A leucine on a loop, flanked by a serine and a histidine, marked the site on this target, a copper-binding protein of the cupredoxin family from Alphaproteobacteria. The starting design, a 92-residue minibinder, lay against it with two helices. All structures and binding changes described here were computed, and none was confirmed by measurement.

Target sequence: MPASLPPQRHRAGRRAAPLLALLFILAGGPEARSADPVVVHIDNFTFGPDTITVAPGTAVTWINGDDIPHTVVAKDRLFRSKALDTEDRYTFVFTQPGKYPYFCSLHPHMTGTVVVTGPAG

Starting binder sequence: QFSDKEETALELMRDLQKFLIKRRAGGGGGLSKKEERKMNRVIKTLKMLRPQFKKEKKKLKKEKDKSEERKEKIKRIEILIEMIEILLKEAQ

Here is the predicted structure of the unmutated complex.
């Protein structure tokens, strides 16, 4: 029996199957639950908090609350966002211990640091 | 090799181009109120960046370093300034 597959190229009619597959991915993804998310707000040309300490595997999300674009750029270039307009978000998952200073490339005096402590995951 | 500021400027110029194309395609009503605010913020930022690039170009031209890297950086900045000016004129 060369293939048990029926030749029915099942038309994904009604899109119901993609919705169910999406739900299973969300429920079953092991890496989707690395650590509790941490949020850094960009407000009044400031990263708040400007210094955070997280464990390896933490997702950090920057949210721009200013009425002007900003960026999040690591000094070592490990992470770099696009221009974040008002309400735009950028997320990076930190896996290695260390200090990660970053800045806004449009406003270089806007600086912050992510400190990652603990054994590498 | 683009600096982080240069890369961000290129991204903003592409965003402005998209807004200008959409505005024209919609016969003057192609942008939502939110989109017009976004376009205006991009314009404001590009207007801020233009003199910064001009200043950086002047600093590079004063340096005694004659490397090909410096020459290529000057050319790159000149192109960025010209592209910004073209797009800002188009946006009025």
């Amino acid at each position: 029996m060369p293939a048990s597959l029926p030749p029915q190229r099942h038309r994904a009619g009604r899109r119901a199957a993609p919705l169910l597959a999406l739900l299973f991915i969300l429920a079953g993804g092991p890496e989707a639950r690395s650590a509790d998310p941490v949020v850094v707000h960009i407000d009044n040309f400031t990263f708040g908090p400007d210094t955070i300490t997280v464990a390896p595997g933490t997702a950090v999300t920057w949210i721009n609350g200013d009425d002007i674009p900003h960026t999040v750029v690591a000094k070592d270039r490990l992470f770099r966002s696009k221009a974040l307009d008002t309400e735009d978000r950028y997320t990076f998952v930190f896996t290695q211990p260390g200090k990660y200073p970053y800045f806004c490339s449009l406003h270089p005096h806007m600086t912050g640091t992510v400190v990652v402590t603990g054994p590498a995951g | 090799q683009f600096s982080d500021k240069e890369e961000t400027a290129l991204e903003l110029m592409r965003d402005l181009q998209k807004f200008l194309i959409k505005r024209r395609a919609g016969g003057g009503g192609g942008l939502s109120k939110k989109e017009e605010r976004k376009m205006n913020r991009v314009i404001k930022t590009l207007k801020m960046l233009r003199p910064q690039f001009k200043k950086e170009k002047k600093k590079l031209k004063k340096e005694k370093d004659k490397s090909e890297e410096r020459k290529e950086k000057i050319k790159r900045i000149e192109i960025l300034i010209e592209m910004i000016e073209i797009l800002l004129k188009e946006a009025q």

That leucine, the target's L106, met the binder's T8 and L12 from helix 1 and T45 and L49 from helix 2. Charged binder residues on either side paired with the target's R77 and R80, and with its D67 and D85. Every mutation below was made in the binder, and each variant was compared with the current lead, initially the starting design.

The first variant, Q52A, shortened a helix 2 glutamine that had no lasting contact with the target. Under Q52A, the predicted affinity moved downward. The variant could not be placed on the target with confidence, and the contacts did not explain why.

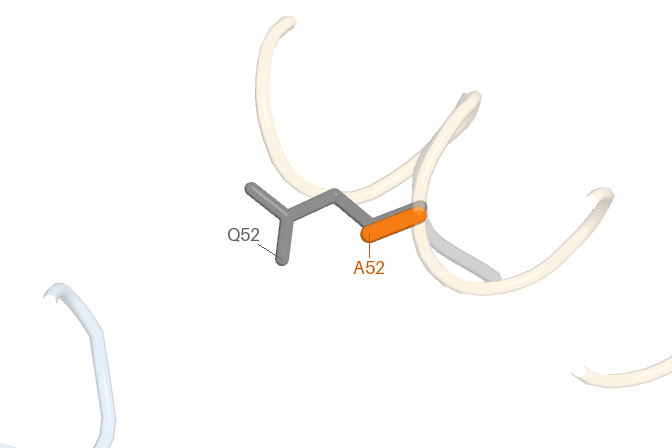
Q52A, with no target residue near enough to draw; close-ups show the old side chain in gray, the new one in orange and target residues in blue. Only one of the repeated predictions is pictured each time, with dashes for its possible hydrogen bonds; some don't hold up in repeat predictions, and the text doesn't count them.

F2Y and T45W came together. F2, in a loop, had grazed the target's R77, while T45 had rested on its L106. There was reason to expect that the pair made binding weaker. No reliable bound structure emerged. Tryptophan may have been too bulky beside the leucine, though its effect could not be separated from the tyrosine's.

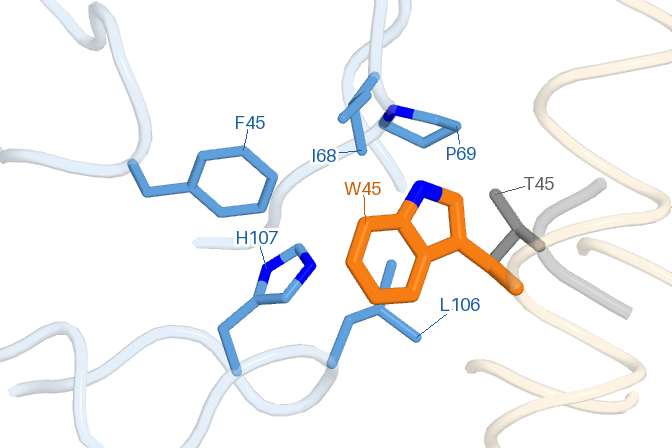
T45W beside the target's I68, P69, L106 and H107.

The next variant joined R41M and M48K on helix 2. R41 had formed salt bridges with the target's D67 and D85 and a hydrogen bond with T86; M48 had only brushed its L106 and H107. The predicted affinity registered a drop, and the placement was uncertain. Methionine cannot pair with acidic side chains, a plausible cost, but the new lysine could also have contributed.

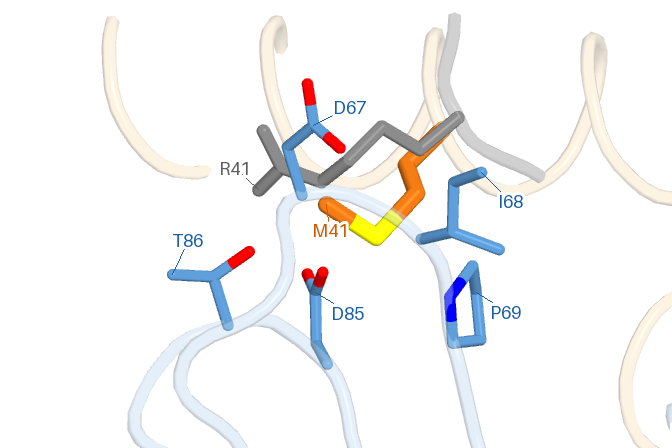
R41M near the target's D67, D85 and T86.

L12F enlarged a leucine that lay against the target's A83 and L106, and R41K accompanied it, replacing the arginine that bridged the two aspartates. Modelled binding was diminished, with no dependable pose. Lysine keeps the charge but lacks arginine's broad hydrogen-bonding head, and phenylalanine needs more room than leucine. Either could have been responsible.

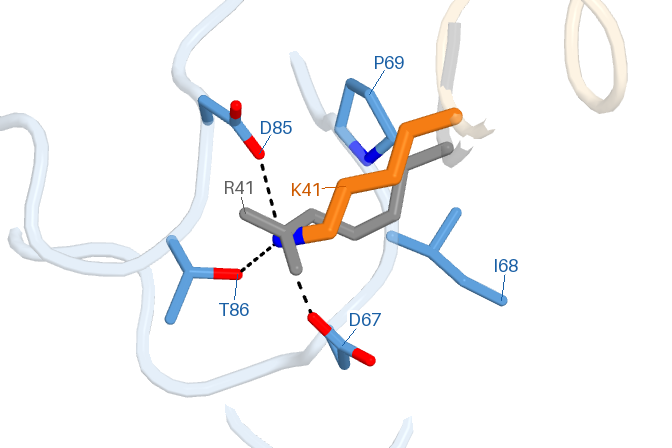
R41K near the target's D67, D85 and T86.

L12D put an acid in place of the same leucine, alongside K38Y, which replaced a helix 2 lysine resting on the target's D85. With these mutations, the computed affinity fell. The binding arrangement was unresolved. A charge against a nonpolar patch and the loss of a positive group near an aspartate were both possible causes.

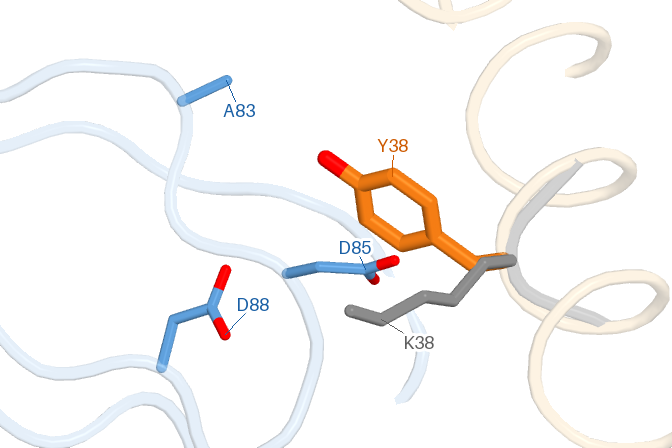
K38Y, laid onto the earlier design's pose, with the target's A83, D85 and D88.

D4P changed an aspartate near the start of helix 1 that had touched the target's V73 and formed salt bridges with R77 and R80. There was reason to expect stronger binding, and this variant became the current lead. P4 lay against the target's V73, R77 and now F103. Elsewhere, the binder's T8 lost contact with T71, L12 with A83, and R41 its hydrogen bond to T86. Proline is well tolerated in a helix's first turn, and its ring probably suited the nonpolar surface enough to outweigh the lost salt bridges.

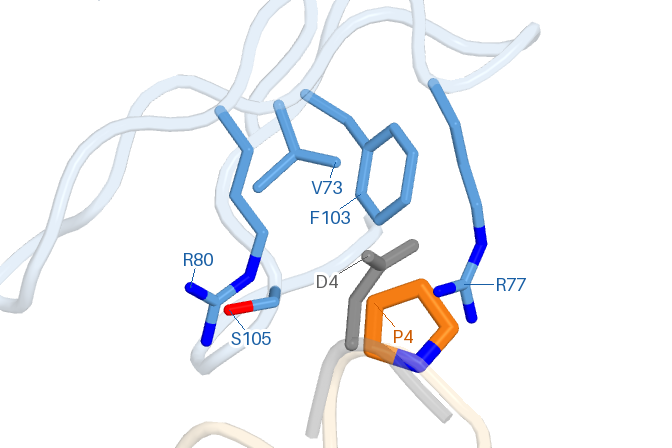
D4P among the target's V73, R77, R80 and F103.

K5M altered the neighboring lysine, which had made only glancing contact with the target's S105. The predicted affinity rose sharply, and the current lead now carried both D4P and K5M. M5 settled against the target's P108. A long, flexible, uncharged side chain apparently let this position cover the proline ring, a surface poorly suited to a charged group.

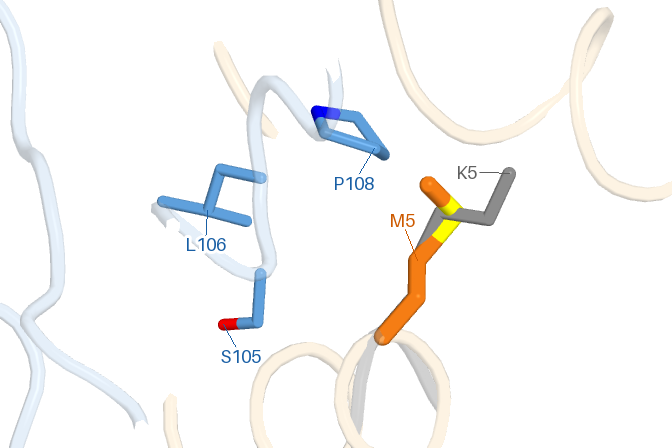
K5M beside the target's S105, L106 and P108.

L12V shortened the leucine, which in the current lead rested on the target's L106. Predicted binding was greatly diminished, and no trustworthy pose was found. Valine has less reach and favors helices less than leucine does. Together with the phenylalanine and aspartate variants, this suggested that position 12 needed leucine's shape as well as its nonpolar character.

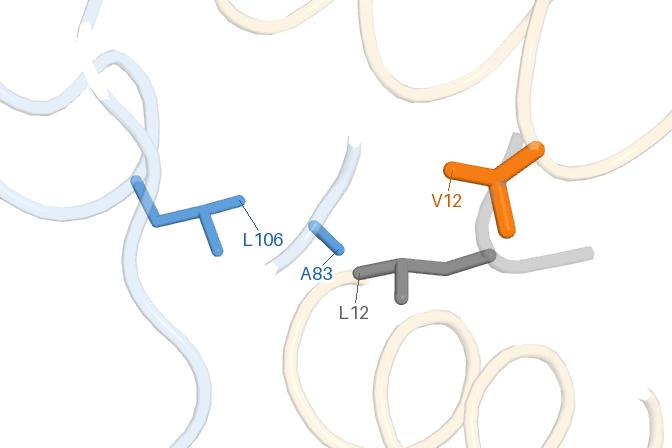
L12V with the target's A83 and L106.

T45I replaced the threonine that met the target's L106 from helix 2. Under this mutation, the modelled affinity moved far downward. The binder again could not be positioned with confidence. A more hydrophobic partner for a leucine might seem natural, but isoleucine is larger than threonine, as tryptophan had been. Space was possibly tight here, or the hydroxyl mattered in a way the contacts did not reveal.

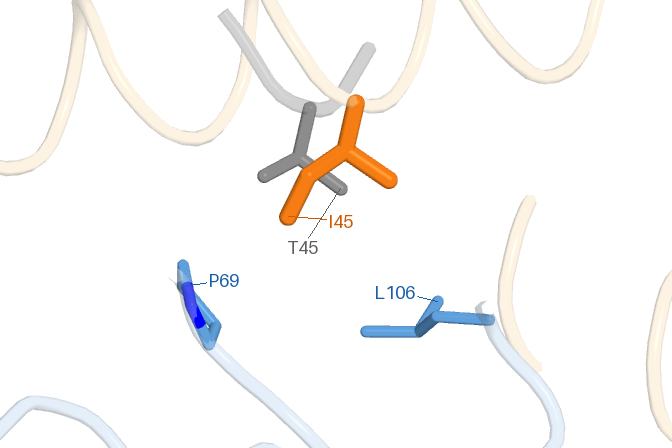
T45I with the target's P69 and L106.

M5Q and K38P replaced the methionine on the target's P108 and the lysine on its D85. There was reason to expect much weaker binding. Q5 lay against the target's S105 instead of P108, and P38 scarcely reached D85. The polar amide may have been a poor match for the proline ring, while a proline within helix 2 could have distorted the backbone. Their shares of the loss were unknown.

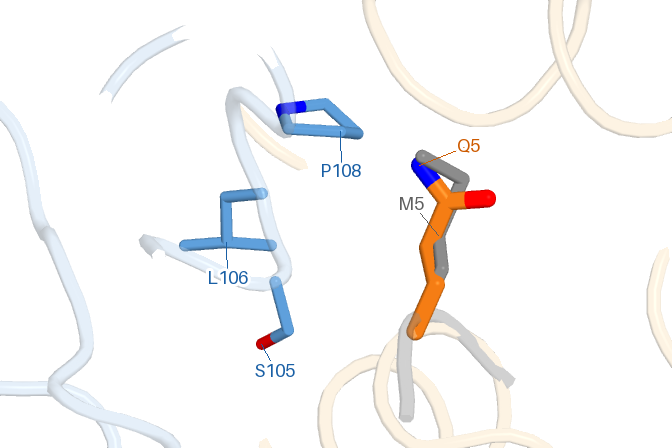
M5Q beside the target's S105, L106 and P108.

L49H exchanged another of the leucines against the target's L106 for histidine. The predicted affinity dropped steeply. H49 still touched that residue and even hydrogen-bonded to its backbone, while the binder's M48 gained contact with the target's I68. Added contacts were therefore no guarantee of improvement: the polar ring probably gave poorer hydrophobic cover than leucine had.

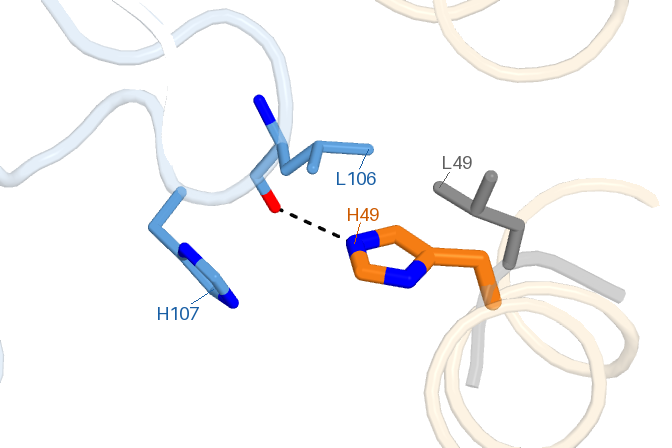
L49H next to the target's L106 and H107.

E11Y replaced a helix 1 glutamate that formed a salt bridge with the target's R80, lay along K82 and hydrogen-bonded to the backbone of A83. Computed binding was strongly diminished, leaving no credible pose. A compact negative group presumably fitted this basic stretch in a way that a large neutral ring could not.

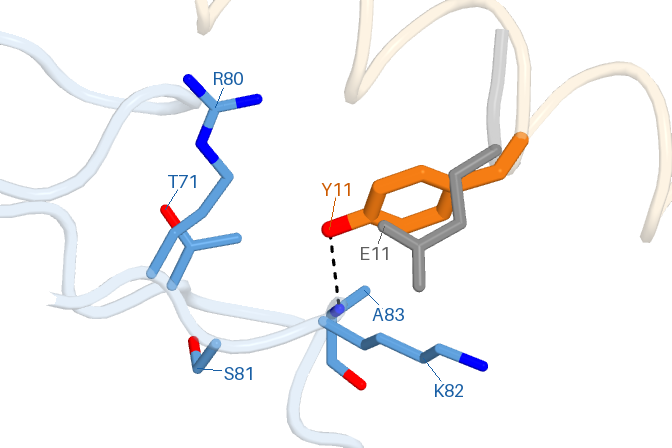
E11Y near the target's R80, K82 and A83.

E7D and T8M changed adjacent helix 1 residues. E7 had paired with the target's R77 and R80; T8 had hydrogen-bonded to its S105 and rested on L106. With both mutations, the predicted affinity went down by a wide margin. No pose was well supported. Aspartate might have fallen short of the arginines, and methionine added bulk while removing a hydroxyl, but neither was tested alone.

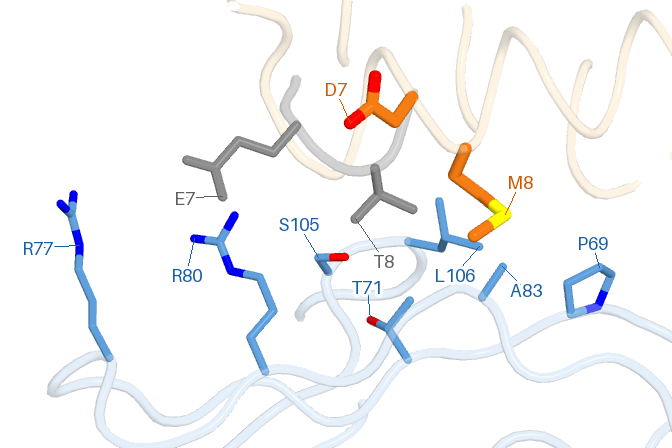
T8M and E7D with the target's R77, R80, S105 and L106.

P4L was combined with Q52N. P4 had lain against the target's V73, R77 and F103, and Q52 by now grazed its L106. There was reason to expect that binding became far weaker. L4 kept the proline's partners, and N52 had no persistent contact. The binder's Q1 gained contact with F103, S3 a hydrogen bond to R77 and K44 contact with I68, while F2 lost a backbone hydrogen bond to R77. These shifts did not clearly explain the loss. Proline's rigidity may have mattered, but so may Q52, whose earlier replacement had also fared worse.

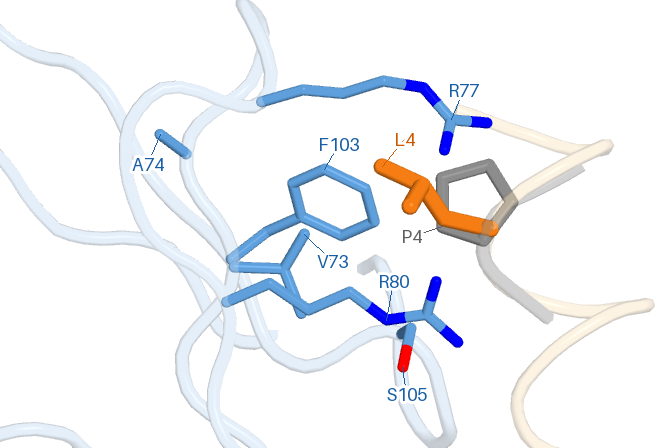
P4L among the target's V73, R77, R80 and F103.

M5L swapped the methionine on the target's P108 for another nonpolar residue. The computed affinity showed a large decline. L5 leaned on the target's L106 instead of P108. Of the residues tried here, only methionine had settled on the proline, suggesting that the position needed a side chain both nonpolar and long; branched leucine probably lacked the reach.

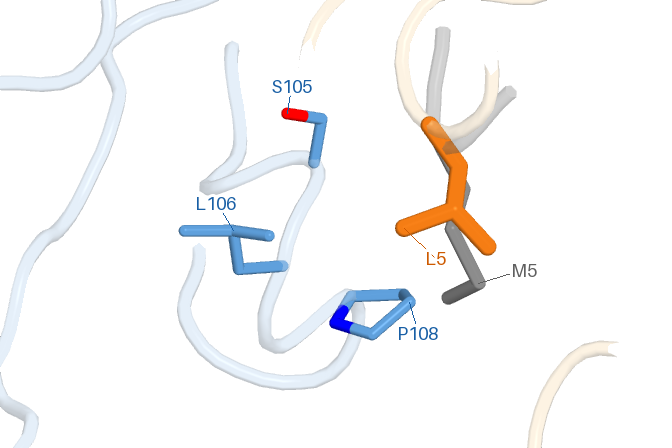
M5L beside the target's S105, L106 and P108.

E11Q and L49D altered the glutamate that engaged the target's R80, K82 and A83, and a leucine that covered its L106. Predicted binding was heavily diminished, and the complex could not be modelled with confidence. One mutation removed a charge from a salt bridge and the other put a charge against a hydrophobic residue. Both echoed earlier results at these positions, though either might have dominated.

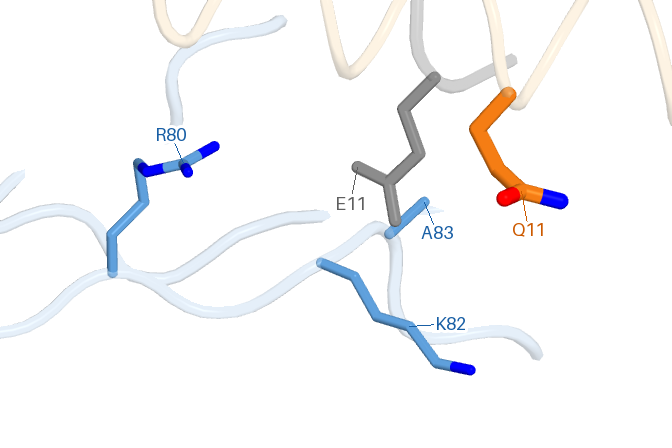
E11Q near the target's R80, K82 and A83.

M39A and V42I changed two helix 2 residues, neither in sustained contact with the target. Under this pair, the predicted affinity moved upward, and the variant became the current lead. The new side chains also stayed off the target, but the binder's R41 regained its hydrogen bond to T86, while P4 lost contact with V73. Repacking within the binder may have adjusted how the helices sat, although neither mutation could be credited individually.

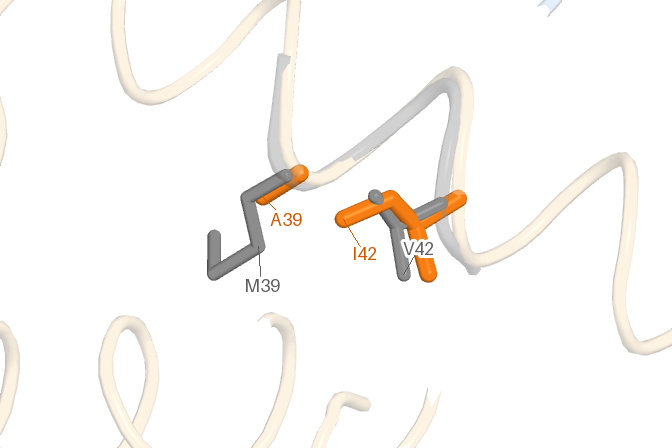
M39A and V42I, with no target residue near enough to draw.

That variant was the best overall. It carried D4P, K5M, M39A and V42I, had a confidently modelled interface and was predicted to bind far better than the starting design.

Final binder sequence: QFSPMEETALELMRDLQKFLIKRRAGGGGGLSKKEERKANRIIKTLKMLRPQFKKEKKKLKKEKDKSEERKEKIKRIEILIEMIEILLKEAQ

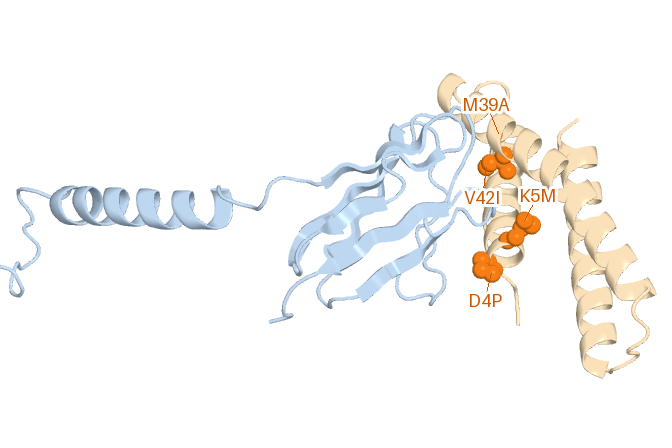
The whole final complex, with the target in pale blue, the binder in pale orange and side chains that differ from the start as orange spheres.

The predictions favored a close fit around the target's L106, with leucines at binder positions 12 and 49 and small threonines at 8 and 45, T8 also hydrogen-bonding to the target's S105. Nearby, they favored proline at 4 against the target's F103 and methionine at 5 reaching its P108. The flanks suited complementary charges: E7 for the target's R77 and R80, E11 along K82 and the A83 backbone, R41 for D67, D85 and T86, and K38 beside D85. The binder's K44 also rested on the target's I68. Support for positions 7, 8, 38 and 41 came only from contacts and paired mutations, and so was less certain.

The changes to avoid, by these predictions, were shortening L12, enlarging T45, making L49 polar, removing the charge of E11 or giving up the nonpolar reach of M5. Positions with little or no target contact also called for care: the models favored keeping Q52, and taking A39 and I42 together.